Student: The target is a NUDIX family hydrolase from Halobacteriales: MSPPDSDVFDAYDDYYRTRRRIELDPERFERGIERGDDGAWGVGALVVEGDRGLFVREGDTWLLPGGRLEEDETHEAGARREVREETGIDVEITGLGALAEQTFVHRDSGESYEFRFVTFVGQPAASTPDSPRSDDHAIDEVAWRRTVPRRTFDRELVVRLFEAYV

The starting minibinder is: GPGIFIRSRERGRVIEVEITLSSDVTIEELERAAEEALREGRPAEAVAAVGLFIRLYDGDLSPEERERLNRLLDRLYDEYDR

Structure prediction before any mutation:
Amino acid sequence: MSPPDSDVFDAYDDYYRTRRRIELDPERFERGIERGDDGAWGVGALVVEGDRGLFVREGDTWLLPGGRLEEDETHEAGARREVREETGIDVEITGLGALAEQTFVHRDSGESYEFRFVTFVGQPAASTPDSPRSDDHAIDEVAWRRTVPRRTFDRELVVRLFEAYV
Amino acid sequence: GPGIFIRSRERGRVIEVEITLSSDVTIEELERAAEEALREGRPAEAVAAVGLFIRLYDGDLSPEERERLNRLLDRLYDEYDR
Repeated sequence: MSPPDSDVFDAYDDYYRTRRRIELDPERFERGIERGDDGAWGVGALVVEGDRGLFVREGDTWLLPGGRLEEDETHEAGARREVREETGIDVEITGLGALAEQTFVHRDSGESYEFRFVTFVGQPAASTPDSPRSDDHAIDEVAWRRTVPRRTFDRELVVRLFEAYV
Repeated sequence: GPGIFIRSRERGRVIEVEITLSSDVTIEELERAAEEALREGRPAEAVAAVGLFIRLYDGDLSPEERERLNRLLDRLYDEYDR
């Protein structure tokens, strides 16, 4: 079954939209292509419970839980799967928080590809453990936070989402 | 194109962040640009540039270099968050 048409996100005007253009050296550009980033989607969610949002840490960087959309899944299904895998929390999606577009450009040729990321907003579908844990080896920590950590990827957007929904 | 260029504009929920970060930018050049942006009252642009650099070059940074940039980012957030 084909995923829903991405045009569905264009109908919303109450979520954040960001756009980035990033120039890469040839080696990094080619690694992105080999990884299948061209035209791919990332999916994730800000999961809210009370005055807290759910974060994961990879190395020195905090992030909202999320990852790559897989073939034949809807964006919402992908986000639920990534949240479950990375945090152990089953999420009920309650809305769309943000759509982010990144254009990567080959420094020498000017060739480009686009990677998009959708961030949903949601809440735990069932009672949650005080100490959620990850099935993903890349995740070093999972924590509920009352404020956005200093070393958070894309912190400007995450702070805006936190203020709007937490 | 420019070596380091960051522009952020927000109107309602539309946030347009245009970032050009040349792959030839050294850590010293990035730090100098971030410090200049901070002195000019543009900490958000400095935060965006440093954060993007760390993400793009994560596999190429030594632990010392990564901590150096993370400390810069912490200081930039102090100005940004107040």

Tutor: Every structure and outcome here is a computer prediction, with nothing measured in a lab.

Student: What does Glu10Asn + Ile15Leu do to the binder?

Tutor: It is predicted to be tolerated, and the start remains our reference, the design to beat. Binder position 10 gives up its salt bridge to target Arg160. Leu15, like isoleucine, rests against target Tyr16, Thr18 and Arg160 and pairs with the Arg17 backbone. That salt bridge seems dispensable.

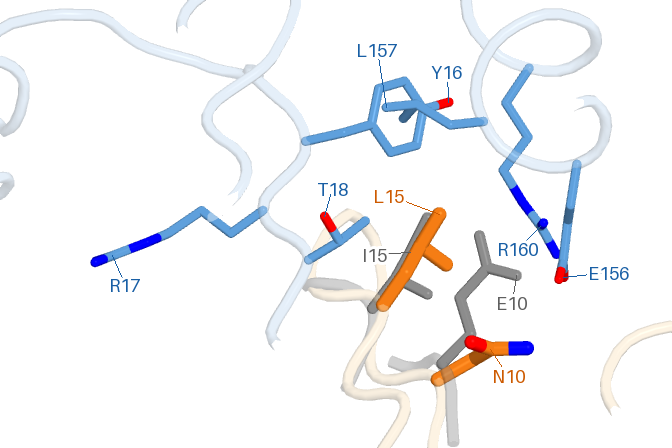
Glu10Asn + Ile15Leu near target Tyr16, Thr18 and Arg160, with old side chains gray, new ones orange and target residues blue. Here and below, any dashes link polar atoms that lie close in one sampled model; only those that persist from model to model count as bonds in the text.

Student: And Leu21Met + Ser23Ala?

Tutor: Predicted affinity increases, making this the reference. On the binder's second strand, Met21 gains backbone hydrogen bonds with target Arg21 and Glu23. In the following loop, serine's hydrogen bond to target Arg107 gives way to Ala23 nestling against target Glu23, Leu24 and Arg107. Longer strand pairing may explain the gain, though neither swap is isolated.

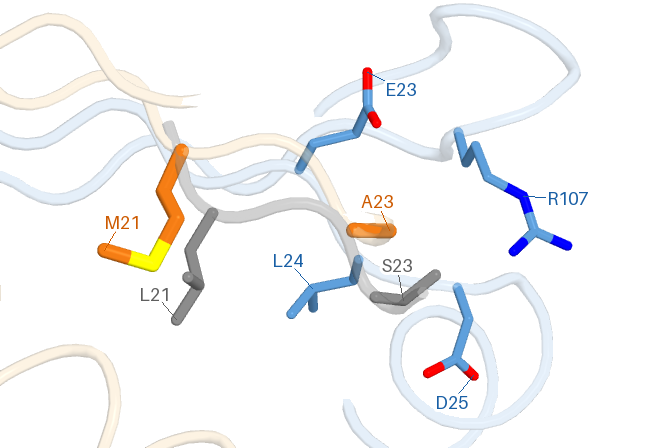
Leu21Met + Ser23Ala beside target Glu23, Leu24, Asp25 and Arg107.

Student: How about Ile15Glu + Ile19Gln?

Tutor: This candidate scores far below the reference. Glu15 trades contact with target Tyr16 for a salt bridge to Arg160, and Gln19 hydrogen-bonds to target Arg20, where isoleucine lay against it. Backbone pairing persists at both positions, so the new polar contacts may be poor substitutes for hydrophobic packing.

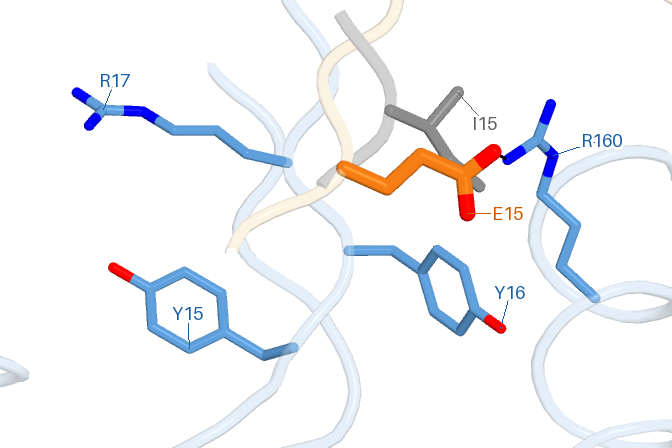
Ile15Glu with target Tyr15, Tyr16, Arg17 and Arg160.

Student: What comes of Glu10Lys + Arg55Ala?

Tutor: Predicted binding is about unchanged, so the reference stays. Lys10 puts a positive charge near target Arg160, replacing a salt bridge. Ala55, in the binder's second helix, removes one near target Arg20 and still touches Phe153. The effects could cancel, or both be small.

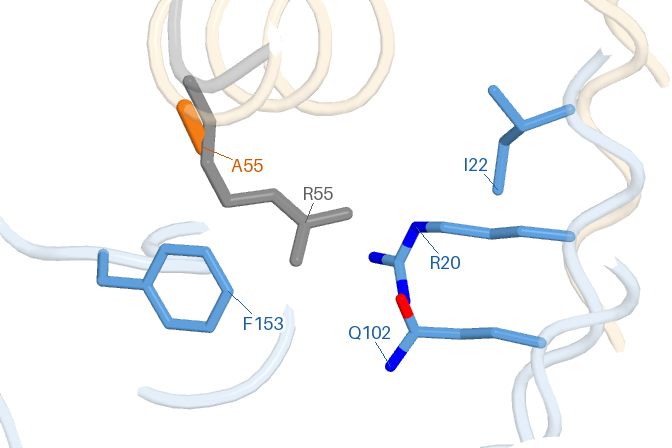
Arg55Ala among target Arg20, Ile22, Gln102 and Phe153.

Student: And Glu67Asp + Tyr77Trp, in the third helix?

Tutor: The pair is predicted to be tolerated but is not kept. The shorter Asp67 loses a salt bridge with target Arg151. Trp77 retains tyrosine's contacts with target Arg150 and Arg155 and adds Glu156, for no net benefit.

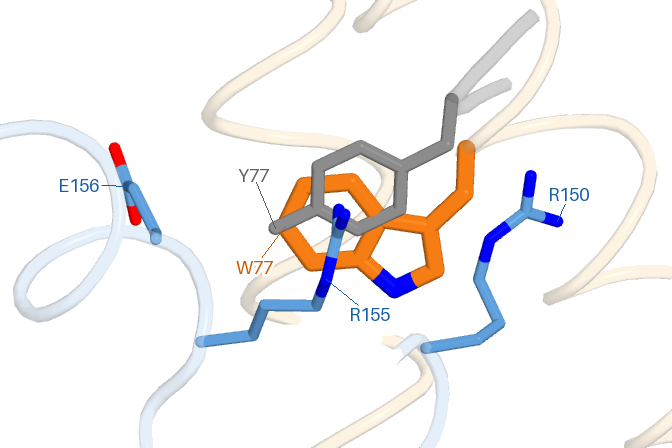
Tyr77Trp beside target Arg150, Arg155 and Glu156.

Student: What about Tyr80Trp alone?

Tutor: It is predicted to boost binding and joins the reference. Tyrosine in this third-helix position hydrogen-bonds to target Glu156, whereas tryptophan lies across target Arg155, Glu156 and Val159. Its broader ring probably covers more nonpolar surface on that target helix.

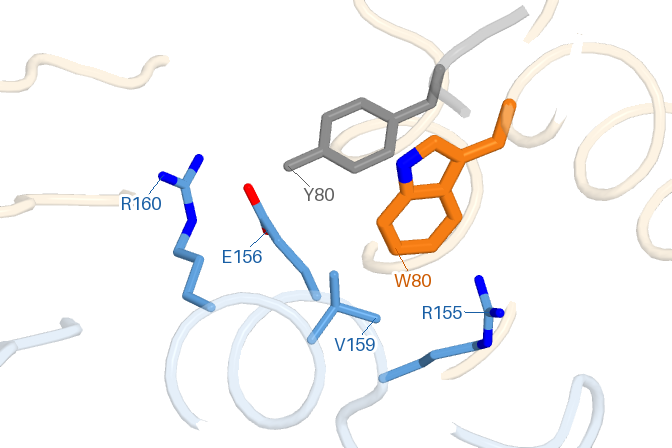
Tyr80Trp with target Arg155, Glu156, Val159 and Arg160.

Student: How does Glu16Thr + Glu18Ser fare?

Tutor: It is predicted to be damaging and is dropped. Binder Glu16 forms a salt bridge with target Arg19 that threonine cannot, while position 18 only grazes that arginine either way. Removing two negative charges from the strand plausibly weakens its attraction to this arginine-rich edge.

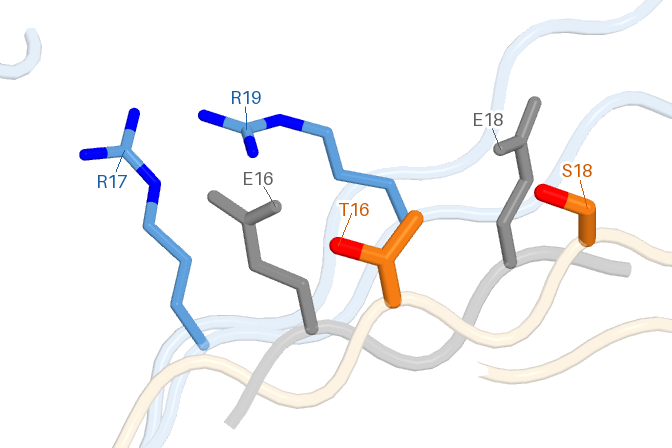
Glu16Thr + Glu18Ser near target Arg17 and Arg19.

Student: And Ala23His + Asp78Trp?

Tutor: Predicted affinity decreases, so the reference holds. His23 loses alanine's close fit against target Glu23 and Leu24, and the backbone bonds from binder positions 21 and 23 disappear. Trp78 forfeits a salt bridge to target Arg150. Histidine may be too bulky for the loop, but either swap could be responsible.

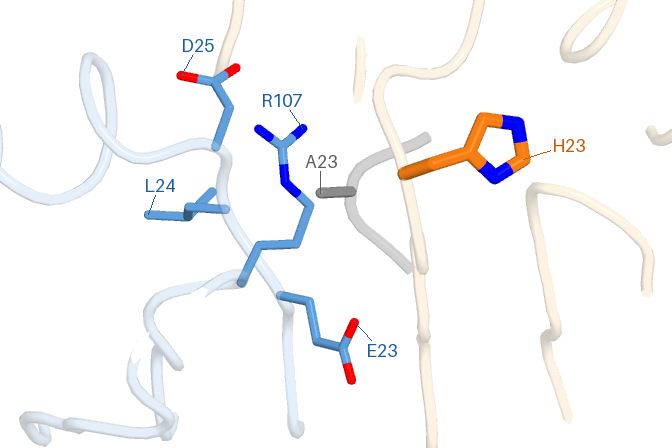
Ala23His beside target Glu23, Leu24, Asp25 and Arg107.

Student: What happens with Val17Leu + Leu56Ile?

Tutor: It scores above the reference and replaces it. Leu17 keeps valine's backbone bond with target Arg19 and adds one with Arg17, while giving up contact with Glu156. Ile56 meets target Ile22 and Arg28 just as leucine does. Fuller strand pairing is a possible cause, though the credit belongs to the pair.

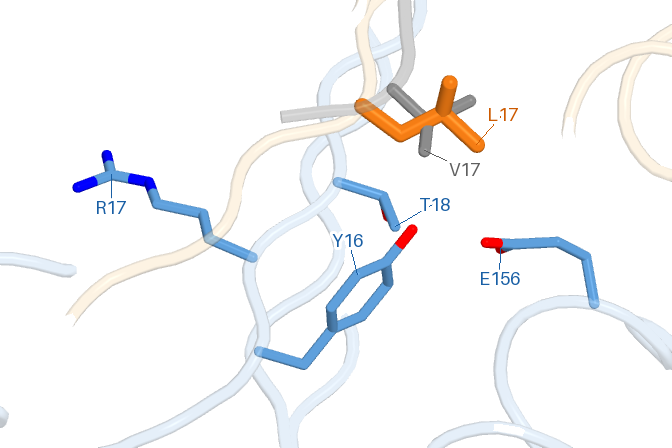
Val17Leu with target Tyr16, Arg17, Thr18 and Glu156.

Student: And Leu17Tyr + Ala44Leu?

Tutor: This candidate is predicted to diminish binding and is set aside. Tyr17 leans on target Thr18 but loses the backbone bond with Arg17, while Leu44 in the second helix reaches target Glu156. The extra bulk at either site may push the strands apart.

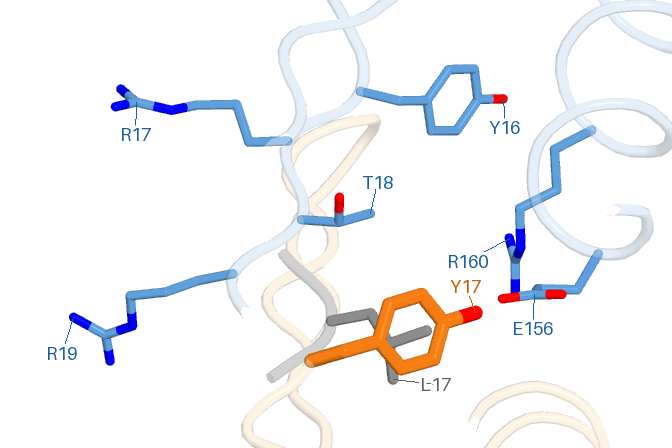
Leu17Tyr among target Tyr16, Arg17, Thr18 and Arg19.

Student: What does Ile15Pro + Val47Ala do?

Tutor: It is predicted to be advantageous and becomes the reference. Pro15 preserves the contact with target Tyr16 and the backbone bond with Arg17, and binder position 47 has no lasting target contact either way, so local contacts don't explain the gain. The binder may settle differently: its Val14 now touches target Tyr15, and its Glu45 and Trp80 both engage target Arg160.

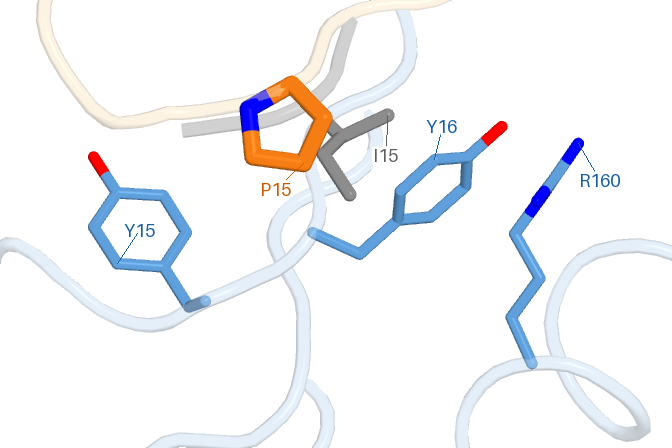
Ile15Pro near target Tyr15, Tyr16 and Arg160.

Student: And Leu38Met?

Tutor: It scores level with the reference and is not adopted. Neither side chain at this first-helix position makes a stable contact with the target.

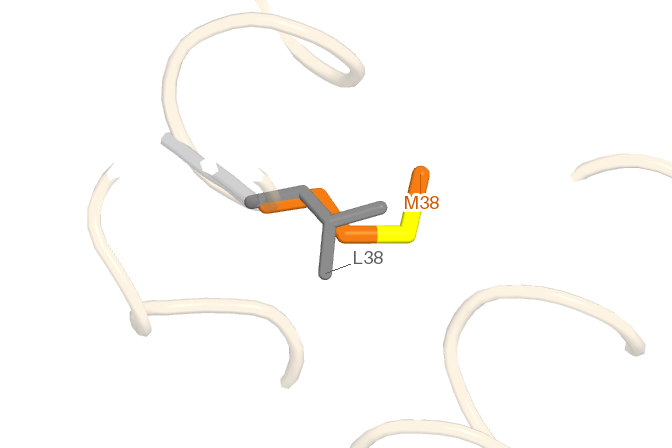
Leu38Met, with no target residue close enough to show.

Student: How about Gly3Arg + Leu52Asp?

Tutor: The pair is predicted to be tolerated, leaving the reference in place. Binder position 3 stays out of the interface. Leu52, in the second helix, touches target Arg20 and Ile22; aspartate loses Ile22 but forms a salt bridge with Arg20.

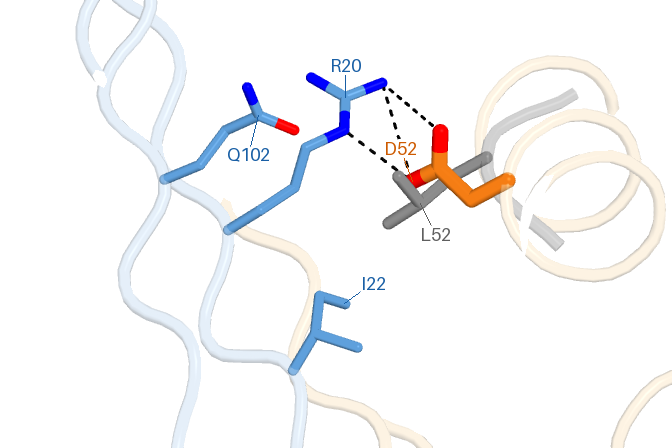
Leu52Asp with target Arg20, Ile22 and Gln102.

Student: And Leu52Asp by itself?

Tutor: Predicted affinity again holds steady, and leucine stays. The same trade appears, suggesting that the salt bridge to target Arg20 roughly offsets the lost contacts and that Gly3Arg contributes little.

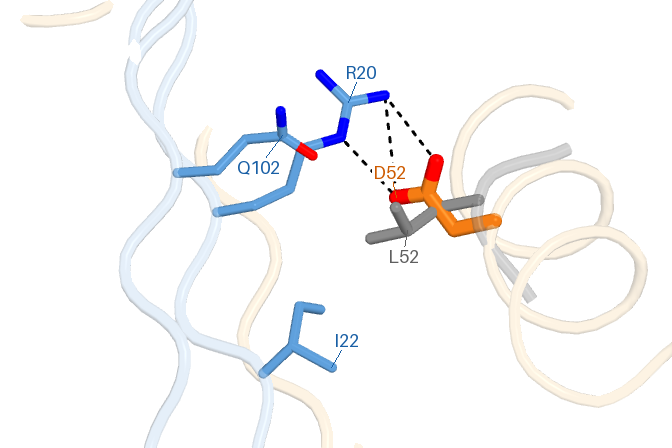
Leu52Asp alone, beside target Arg20, Ile22 and Gln102.

Student: What about Leu17Val + Asn70Asp?

Tutor: It scores below the reference. Val17 keeps leucine's backbone bonds with target Arg17 and Arg19, so that pairing doesn't require leucine. In the third helix, Asp70 loses asparagine's contact with target Arg151, and binder Asp74 loses its salt bridge to the same residue. That disruption may matter, but the two swaps cannot be separated.

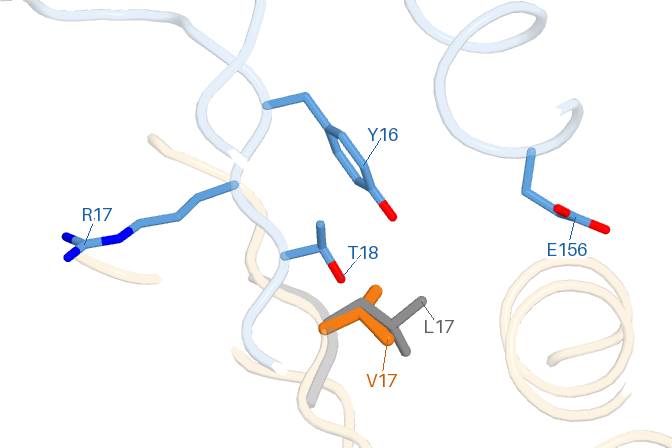
Leu17Val near target Tyr16, Arg17, Thr18 and Glu156.

Student: And Glu18Ile + Asp60Pro?

Tutor: The pair is predicted to be damaging and is not kept. Binder position 18 still only brushes target Arg19. Pro60 loses aspartate's salt bridge to target Arg28, and the bridge from binder Glu45 to target Arg160 also goes. Lost charge, or proline distorting the second helix, could account for it.

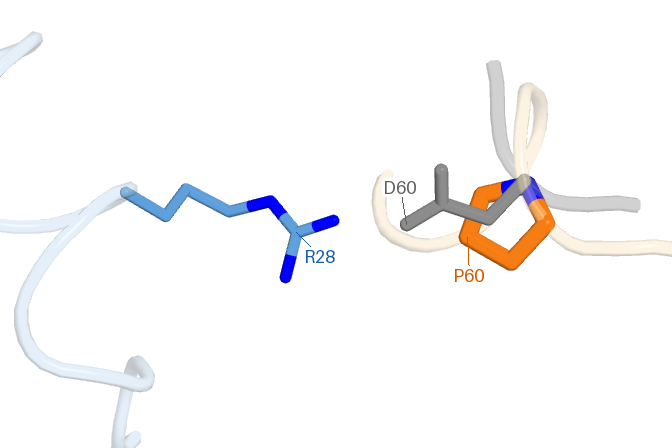
Asp60Pro beside target Arg28.

Student: Which design comes out best overall?

Tutor: The one carrying Ile15Pro + Val17Leu + Leu21Met + Ser23Ala + Val47Ala + Leu56Ile + Tyr80Trp. It scores far above the start, with a confidently predicted interface. Its sequence is: GPGIFIRSRERGRVPELEITMSADVTIEELERAAEEALREGRPAEAAAAVGLFIRIYDGDLSPEERERLNRLLDRLYDEWDR

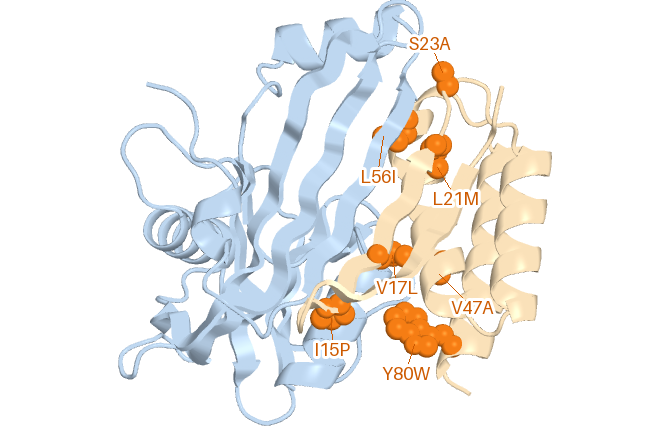
The final complex, with the target pale blue, the binder pale orange and side chains that differ from the start as orange spheres.

Student: So what does this target want from a binder?

Tutor: The predictions favor backbone pairing of binder positions 15 to 23 along target Arg17 to Glu23. They lean toward nonpolar side chains there: proline at 15, leucine at 17, isoleucine at 19, methionine at 21 and a small alanine at 23. On the binder's helices, they favor an aliphatic residue at 56 against target Ile22 and, most clearly, tryptophan at 80 over target Glu156 and Val159.

Acidic residues complement the target's arginines: binder Glu16 meets target Arg19, Glu45 meets Arg160, Asp60 meets Arg28, and Asp74, Asp78 and Asp81 gather around Arg150. The salt bridges from binder positions 10 and 67 appear optional.

The predictions disfavor polar replacements at binder positions 15 and 19 together, bulky rings at 17 or 23, aspartate at 70, and removing the acids at 16, 18, 60 or 78, though each of these warnings rests on paired swaps.